The target was a DUF3347 domain-containing protein from Cyclobacteriaceae.

Target sequence: MKKLFILAAFVFGAFFFQEVKAQIPSIPKMDLQTQVLGALNTFDGLGLSADHESKLKANNQSFTDDIFKVLNSSATDAVKKNQFLDLKKTRQNFLMGLLGQQLLGNYNKSVTNLIKPFKKQLGLAALAF

Starting antibody Fv: VH: QITLKESGPTLVKPTQTLTLTCTVSGFSLTDSAVNWIRQPPGKALEWLGVISPFGYTLYNAAFMSRLTITKDNSKNQVVLTMNNMDPVDTATYYCARDVYNGKSDYIAFWGQGTLVTVSS VL: DIQMTQSPSSLSASVGDRVTITCKASQDVNGDVAWYQQKPGKAPKLLIYDASNRHTGVPDRFSGSGYGTDFTFTISSLQPEDIATYFCQQDYGFEDTFGQGTKLEIK

In silico complex, binder last:
């Protein structure tokens, strides 16, 4: 499982090399919601104050909860699409107020790259990112 | 040992709804995403959409209004429904299994395909 | 919405030749490109994933390279059984998209 190797590579830093690995037991797939939240809570290089980081984490939790509430609802795909676009709009307004234009741009690029591996697993929810 | 097989009608009239079933073997639908892709005769492949292990769907924007992908994990079946068929929808339809390597998905296992002709 | 443009659309080569096919993405797709072989009447077969990794069982004469927008697929020594259409696919963007294909013929 590449996620297990990613954790080990993180400890040693990705700057040098990945080890050749003997067969390991497969690990259970992590909860998709937890993986998305982890991606959103990646703030490396943003220079956030502790206060701003706390506010961003709180918004990320609420946003992720709302995303999965929509995903798991019985609404039609047309309704879900609109709900995801509304969630995106509300979140981007909050992020602009918290981060300002330049940091928001940097954070959005980071999120786009970190969410990409989950794109197909997220389905229509990918529209919110 | 991994197989996917498309089944359903081979002839559909304009405006009718197409329903295709992909029956899978050798893997669980709770572990892998399944795509639907089509290829009009002599033309490029067109990705239609995907259903995730968790049952979430993502569709090509050009087809989103008339596409539905569902699955039944216990029956190993993925179902494509496409409304309002038109002669331009004549194509070979494939279902195909993703492999996720922790960084990216790639479409590694394809069904044999089924040709669907849309004509009056 | 990311478009993949292949070159050439067709080519003819002799057994033993080095064959090169390119794919240009309309925007940066990192290394998220796959290459497929499709023989007439058959489903596509995955050859290369993540731009440069050979899929299991793919002969060493097939290789890929590239990052960003420019990608190259190479057959180092063309064999008679390599007659097929070859195409790239990106899976970086919201939707998967495929190149239009390159039809390879043996002279």
């Amino acid at each position: 499982m590449k996620k297990l190797f990613i954790l080990a590579a993180f400890v040693f830093g990705a700057f040098f090399f990945q080890e050749v690995k003997a067969q390991i037991p497969s690990i259970p797939k992590m909860d998709l919601q937890t993986q998305v939240l982890g991606a959103l809570n990646t703030f490396d290089g943003l220079g956030l104050s502790a206060d701003h980081e706390s506010k961003l984490k709180a918004n990320n939790q609420s946003f992720t909860d709302d995303i999965f509430k929509v995903l798991n609802s019985s609404a039609t795909d047309a309704v879900k699409k609109n709900q995801f676009l509304d969630l995106k709009k509300t979140r981007q307004n909050f992020l602009m107020g918290l981060l300002g234009q330049q940091l928001l741009g940097n954070y959005n690029k980071s999120v786009t790259n970190l969410i990409k591996p989950f794109k197909k697993q997220l389905g229509l929810a990918a529209l919110a990112f | 040992q991994i197989t996917l097989k498309e089944s359903g009608p081979t002839l559909v009239k304009p405006t009718q709804t197409l329903t295709l079933t992909c029956t899978v073997s050798g893997f669980s639908l709770t572990d892998s995403a399944v795509n639907w892709i089509r290829q009009p005769p002599g033309k490029a492949l067109e990705w239609l959409g995907v259903i995730s292990p968790f049952g979430y769907t993502l569709y090509n924007a050009a087809f989103m209004s008339r596409l539905t992908i569902t699955k039944d994990n216990s029956k190993n079946q993925v179902v494509l429904t496409m409304n309002n068929m038109d002669p331009v929808d004549t194509a070979t339809y494939y279902c195909a299994r993703d492999v996720y390597n922790g960084k990216s998905d790639y479409i590694a296992f394809w069904g044999q395909g089924t040709l669907v002709t849309v004509s009056s | 919405d990311i478009q993949m443009t292949q070159s050439p659309s067709s080519l003819s080569a002799s057994v033993g030749d080095r064959v090169t096919i390119t794919c240009k993405a309309s925007q940066d797709v990192n290394g998220d490109v796959a290459w497929y072989q499709q023989k007439p009447g058959k489903a596509p077969k995955l050859l290369i994933y993540d731009a440069s990794n050979r899929h299991t069982g793919v002969p060493d004469r097939f290789s890929g390279s590239g990052y960003g927008t420019d990608f190259t697929f190479t057959i180092s020594s063309l064999q008679p059984e390599d007659i097929a259409t070859y195409f790239c696919q990106q899976d970086y963007g919201f939707e998967d998209t495929f190149g239009q294909g390159t039809k390879l013929e043996i002279k």

All structures and binding effects described here were predicted by computation, and none was measured experimentally.

## Trial 1: H:Leu58

Mutating H:leucine 58 to tyrosine lowered predicted affinity. (H: and L: mark the antibody's heavy and light chains, target residues have no prefix, and each chain is numbered sequentially.) In CDR-H2, the leucine had rested against the target's Gly123. The variant could not be placed reliably, perhaps because the ring was too bulky so near the target backbone.

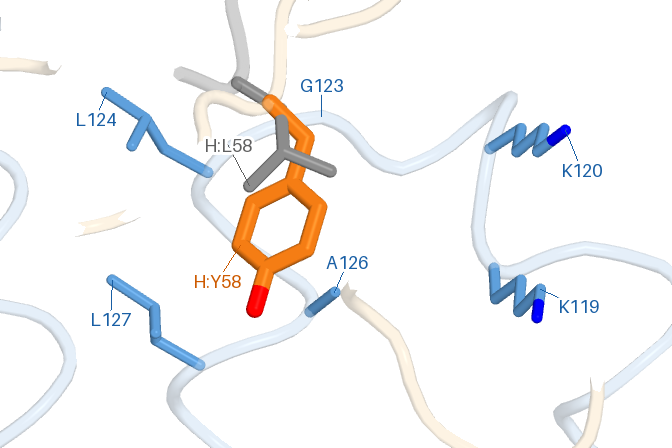
H:leucine 58 to tyrosine near Gly123 and Leu124, with the old side chain gray, the new one orange and target residues blue. In every panel, a dashed line is a polar contact in that particular model; the discussion ignores those that don't recur across predictions.

## Trial 2: H:Asp98 and L:Gly93

With H:aspartate 98 to glutamate and L:glycine 93 to tyrosine, predicted affinity fell. The aspartate had formed a salt bridge with Lys120, and the glycine backbone had hydrogen-bonded to Lys119. No dependable pose emerged, and either larger side chain could have been responsible.

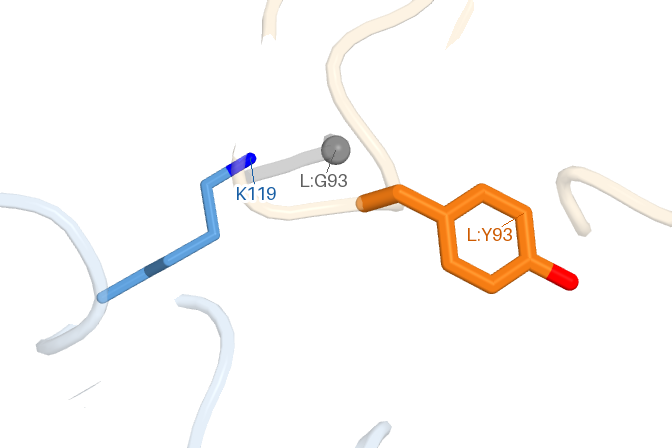
L:glycine 93 to tyrosine beside the target's Lys119.

## Trial 3: H:Leu58

Changing H:leucine 58 to proline reduced predicted affinity. The binding geometry became uncertain, and with it the Gly123 contact. Proline restricts the backbone and lacks an amide hydrogen, so it may have distorted this stretch of CDR-H2.

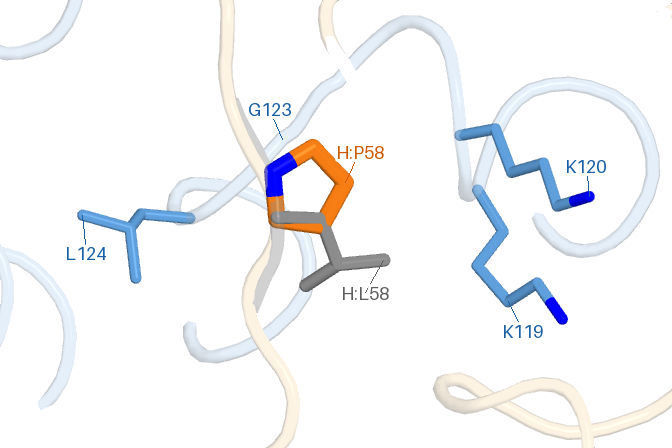
H:leucine 58 to proline, laid onto the earlier pose near Gly123 and Leu124.

## Trial 4: H:Tyr56

The mutation H:tyrosine 56 to serine brought predicted affinity down. The tyrosine had lain against Leu71 and Leu122 while hydrogen-bonding to Asn72. Serine kept a hydroxyl but probably lacked the reach and nonpolar surface for this helical patch, although its pose was too uncertain to tell.

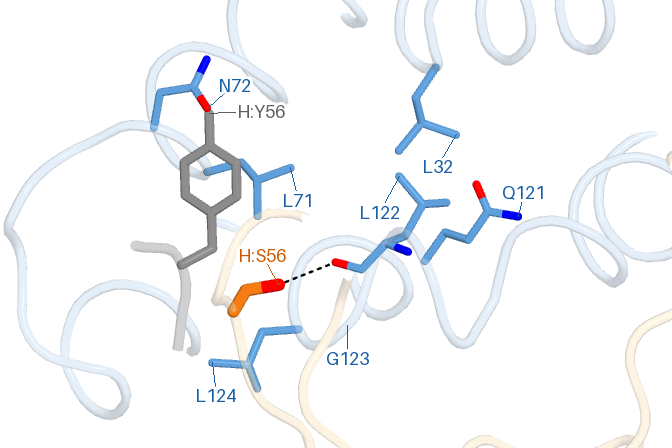
H:tyrosine 56 to serine among the target's Leu71, Asn72 and Leu122.

## Trial 5: L:Phe94

After L:phenylalanine 94 to aspartate, predicted affinity dropped, leaving the starting design as the incumbent. This CDR-L3 ring had contacted Ala126 and Leu127. The variant had no trustworthy placement, and a small charged group was presumably a poor partner for those nonpolar residues.

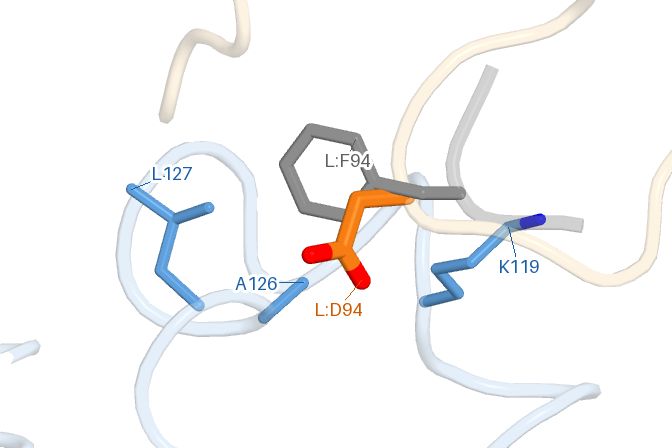
L:phenylalanine 94 to aspartate near the target's Ala126 and Leu127.

## Trial 6: H:Ala33 and H:Asp105

Together, H:alanine 33 to glutamate and H:aspartate 105 to tyrosine raised predicted affinity, and this variant became the incumbent. The alanine had made no steady contact, and the aspartate had only grazed Pro117 and Lys120. Now H:Glu33 lay against Lys120, while H:Tyr105 hydrogen-bonded to the Pro117 backbone and pressed against Lys119 and Lys120.

The pose shifted as well. Lys119 gained a salt bridge with L:Asp91 and a hydrogen bond with the L:Tyr92 backbone, Lys116 packed against H:Tyr100 in place of L:Asp32, and Lys120 parted from H:Asn35 and H:Val50. An acid complements lysine's charge and a ring can cover its hydrocarbon stem, so either mutation could have helped.

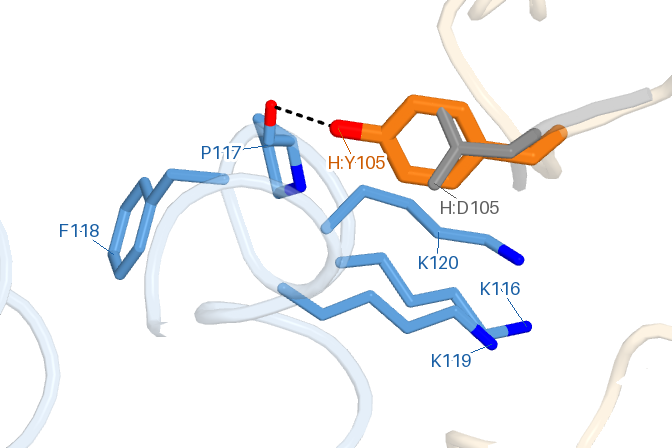
H:aspartate 105 to tyrosine near Pro117, Lys119 and Lys120, with the old binder laid onto the new pose.

## Trial 7: L:Asp91

Changing L:aspartate 91 to glutamate left predicted affinity about level, and the incumbent stayed. The backbone hydrogen bond and salt bridge to Lys119 persisted, while the bridge to Lys120 disappeared. The position apparently tolerated either length of acid.

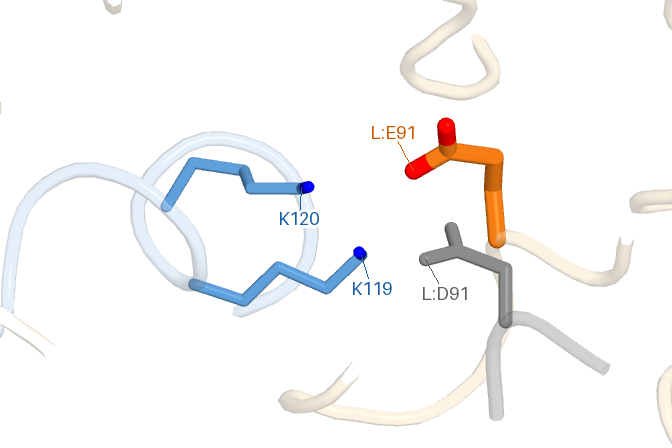
L:aspartate 91 to glutamate beside the target's Lys119 and Lys120.

## Trial 8: H:Phe54 and H:Tyr105

Pairing H:phenylalanine 54 to histidine with H:tyrosine 105 to aspartate made predicted affinity fall. The phenylalanine had packed against Leu32 and Gln121, whereas histidine only brushed Leu32. The restored aspartate gave up the tyrosine's hydrogen bond and lysine packing, scarcely reaching Pro117. The pose moved, returning H:Asn35 and H:Val50 to Lys120. Both mutated sites lost packing, so neither could be blamed alone.

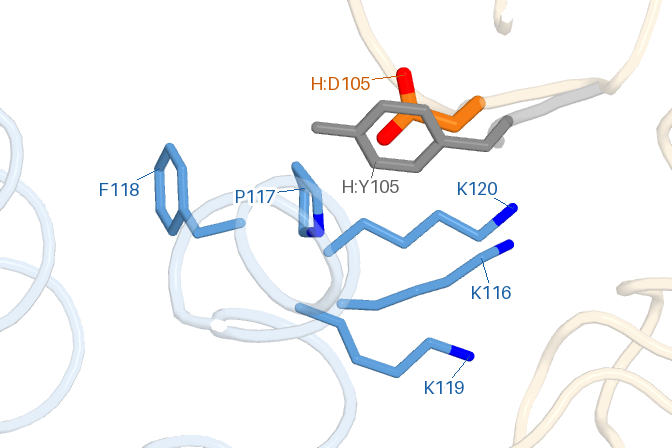
H:tyrosine 105 to aspartate near the target's Pro117, Lys119 and Lys120.

## Trial 9: H:Thr57

With H:threonine 57 to valine, predicted affinity rose sharply, and the mutation was carried forward. Both residues made the same backbone-to-backbone hydrogen bond with Leu124, but neighboring H:Leu58 now also reached Ala126. Exchanging a hydroxyl for a methyl preserved the branched shape and may have settled this segment against the target. The small contact change did not fully explain so large a gain.

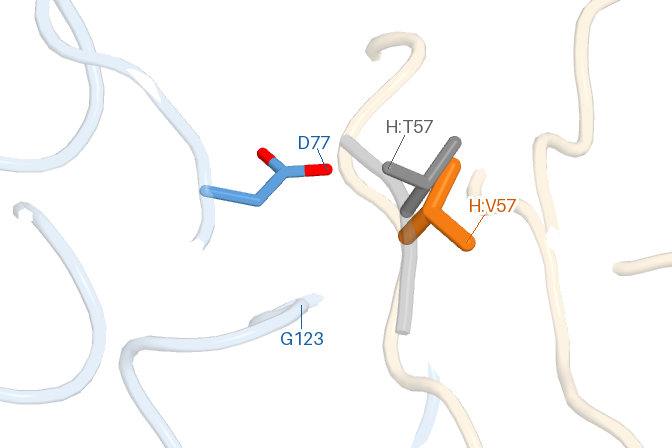
H:threonine 57 to valine, with the target's Asp77 and Gly123.

## Trial 10: H:Tyr56

Mutating H:tyrosine 56 to asparagine caused a steep fall in predicted affinity. In the incumbent, the tyrosine touched Leu32 and Leu71 and hydrogen-bonded to Asn72. Asparagine kept Leu71 and bonded to the Gln121 backbone, but lost Leu32 and Asn72. Among other rearrangements, H:Leu58 left Leu124 and H:Tyr100 left Lys116. New contacts, including H:Phe54 with Pro28, apparently could not replace the ring.

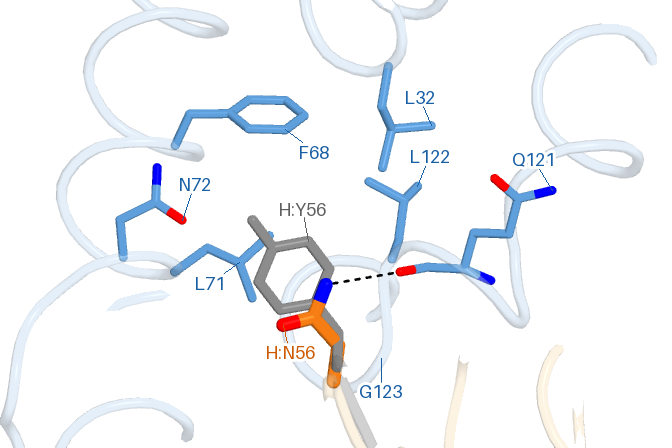
H:tyrosine 56 to asparagine among the target's Leu32, Leu71, Asn72 and Gln121.

## Trial 11: H:Asp98 and L:Gly93

When H:aspartate 98 to glycine was combined with L:glycine 93 to valine, predicted affinity fell heavily. No reliable pose was found. The first mutation removed the acid paired with Lys120, and the second may have crowded the backbone contact with Lys119, but their effects could not be separated.

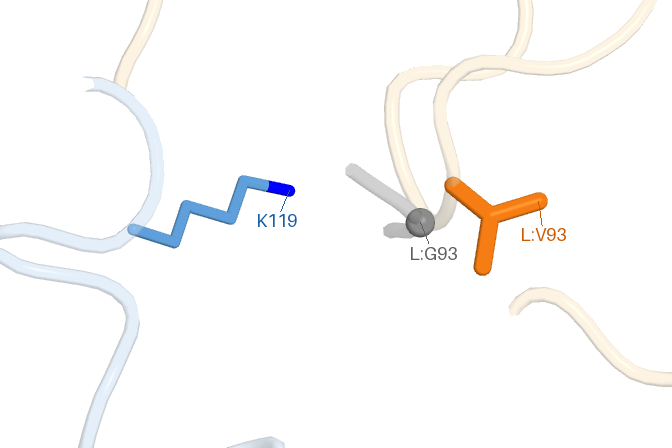
L:glycine 93 to valine, laid onto the earlier pose beside Lys119.

## Trial 12: L:Asn30

The mutation L:asparagine 30 to glutamine increased predicted affinity and gave a new incumbent. In CDR-L1, asparagine had hydrogen-bonded to Asn113. Glutamine kept that partner and added Lys116, plausibly because its extra methylene extended the amide's reach. The gain came despite losing the H:Lys103 backbone bond to Lys116 and the L:Asp28 salt bridge with Lys109.

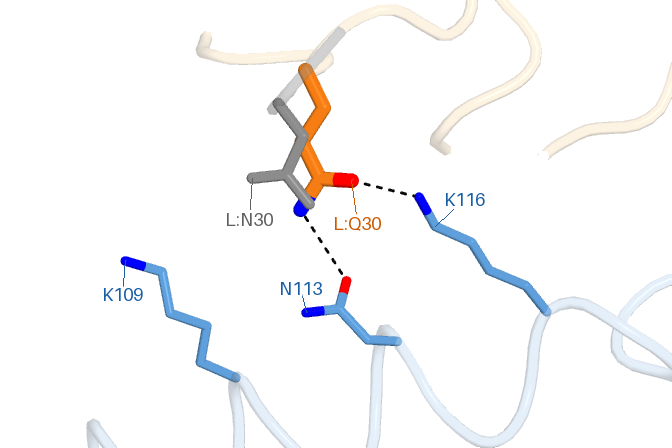
L:asparagine 30 to glutamine near the target's Lys109, Asn113 and Lys116.

## Trial 13: H:Tyr56

Changing H:tyrosine 56 to arginine sent predicted affinity far below the incumbent's. The tyrosine's contacts with Leu32, Leu71 and Asn72 gave way to an ill-defined complex. Arginine had length, but its flexible, charged side chain probably suited the leucines poorly.

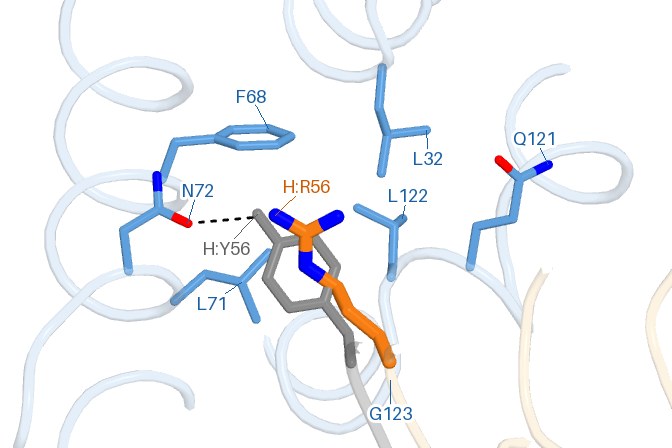
H:tyrosine 56 to arginine among the target's Leu32, Leu71 and Asn72.

## Trial 14: H:Tyr105

After H:tyrosine 105 to leucine, predicted affinity dropped sharply. Leucine still contacted Lys120 but lost the Lys119 packing and the hydrogen bond to the Pro117 backbone. Elsewhere, H:Glu33 released Gln121, H:Leu58 left Ala126 and H:Tyr100 left Lys116, though new bonds appeared, such as H:Tyr59 to Asp77. This single mutation suggested that hydrophobic bulk alone could not replace the ring and its hydroxyl.

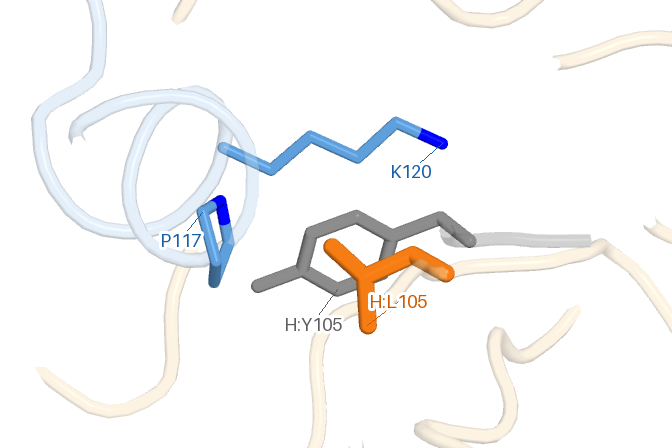
H:tyrosine 105 to leucine near Pro117 and Lys120, with the old binder laid onto the new pose.

## Trial 15: H:Glu33 and H:Asp98

Combining H:glutamate 33 to glutamine with H:aspartate 98 to glutamine greatly lowered predicted affinity. H:Glu33 had lain against Lys120 and hydrogen-bonded to Gln121, while H:Asp98 by then only skimmed Lys120. Losing negative charge around that lysine was a plausible cause, but the pose was unresolved and neither mutation was tested alone.

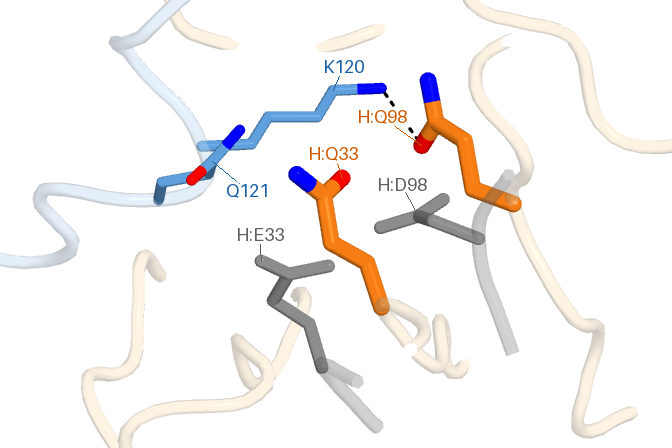
H:glutamate 33 to glutamine and H:aspartate 98 to glutamine near Lys120 and Gln121.

## The best design and the target's preferences

The best design came from trial 12, with predicted affinity far above the start and a confidently modelled interface. It carried H:alanine 33 to glutamate, H:threonine 57 to valine, H:aspartate 105 to tyrosine and L:asparagine 30 to glutamine.

Final sequence: VH: QITLKESGPTLVKPTQTLTLTCTVSGFSLTDSEVNWIRQPPGKALEWLGVISPFGYVLYNAAFMSRLTITKDNSKNQVVLTMNNMDPVDTATYYCARDVYNGKSYYIAFWGQGTLVTVSS VL: DIQMTQSPSSLSASVGDRVTITCKASQDVQGDVAWYQQKPGKAPKLLIYDASNRHTGVPDRFSGSGYGTDFTFTISSLQPEDIATYFCQQDYGFEDTFGQGTKLEIK

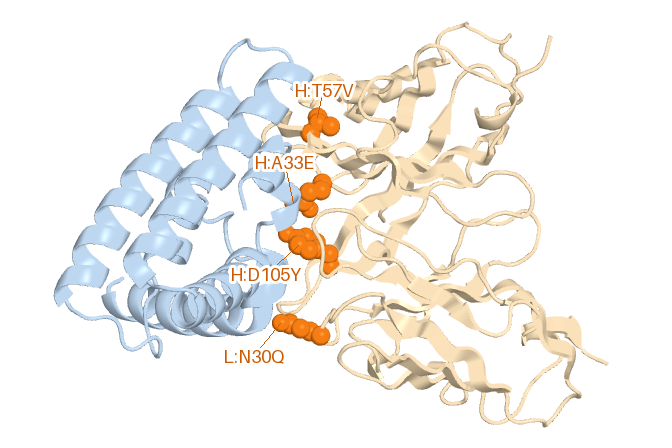
The final complex, with the target pale blue, the binder pale orange and side chains that differ from the start as orange spheres.

The predictions favored surrounding the target's Lys116, Lys119 and Lys120 with acids and aromatic rings. L:Asp32 paired with Lys116, while L:Asp91, L:Asp96 and H:Glu33 met Lys120. H:Tyr100, H:Tyr105 and L:Tyr92 supplied packing along this stretch, and the longer amide of L:Gln30 linked Asn113 and Lys116.

On the nonpolar surfaces, they favored H:Tyr56 against Leu32 and Leu71 with a hydrogen bond to Asn72, H:Phe54 alongside it, and aliphatic H:Val57 and H:Leu58 along Gly123 to Ala126. L:Phe94 provided a ring among Ile115, Leu122, Ala126 and Phe129.

They argued against small polar residues or arginine at H:56, tyrosine or proline at H:58, leucine at H:105 and aspartate at L:94. Replacing H:Phe54, H:Glu33 or H:Asp98, or enlarging L:Gly93, also looked unfavorable, though that evidence came only from paired mutations.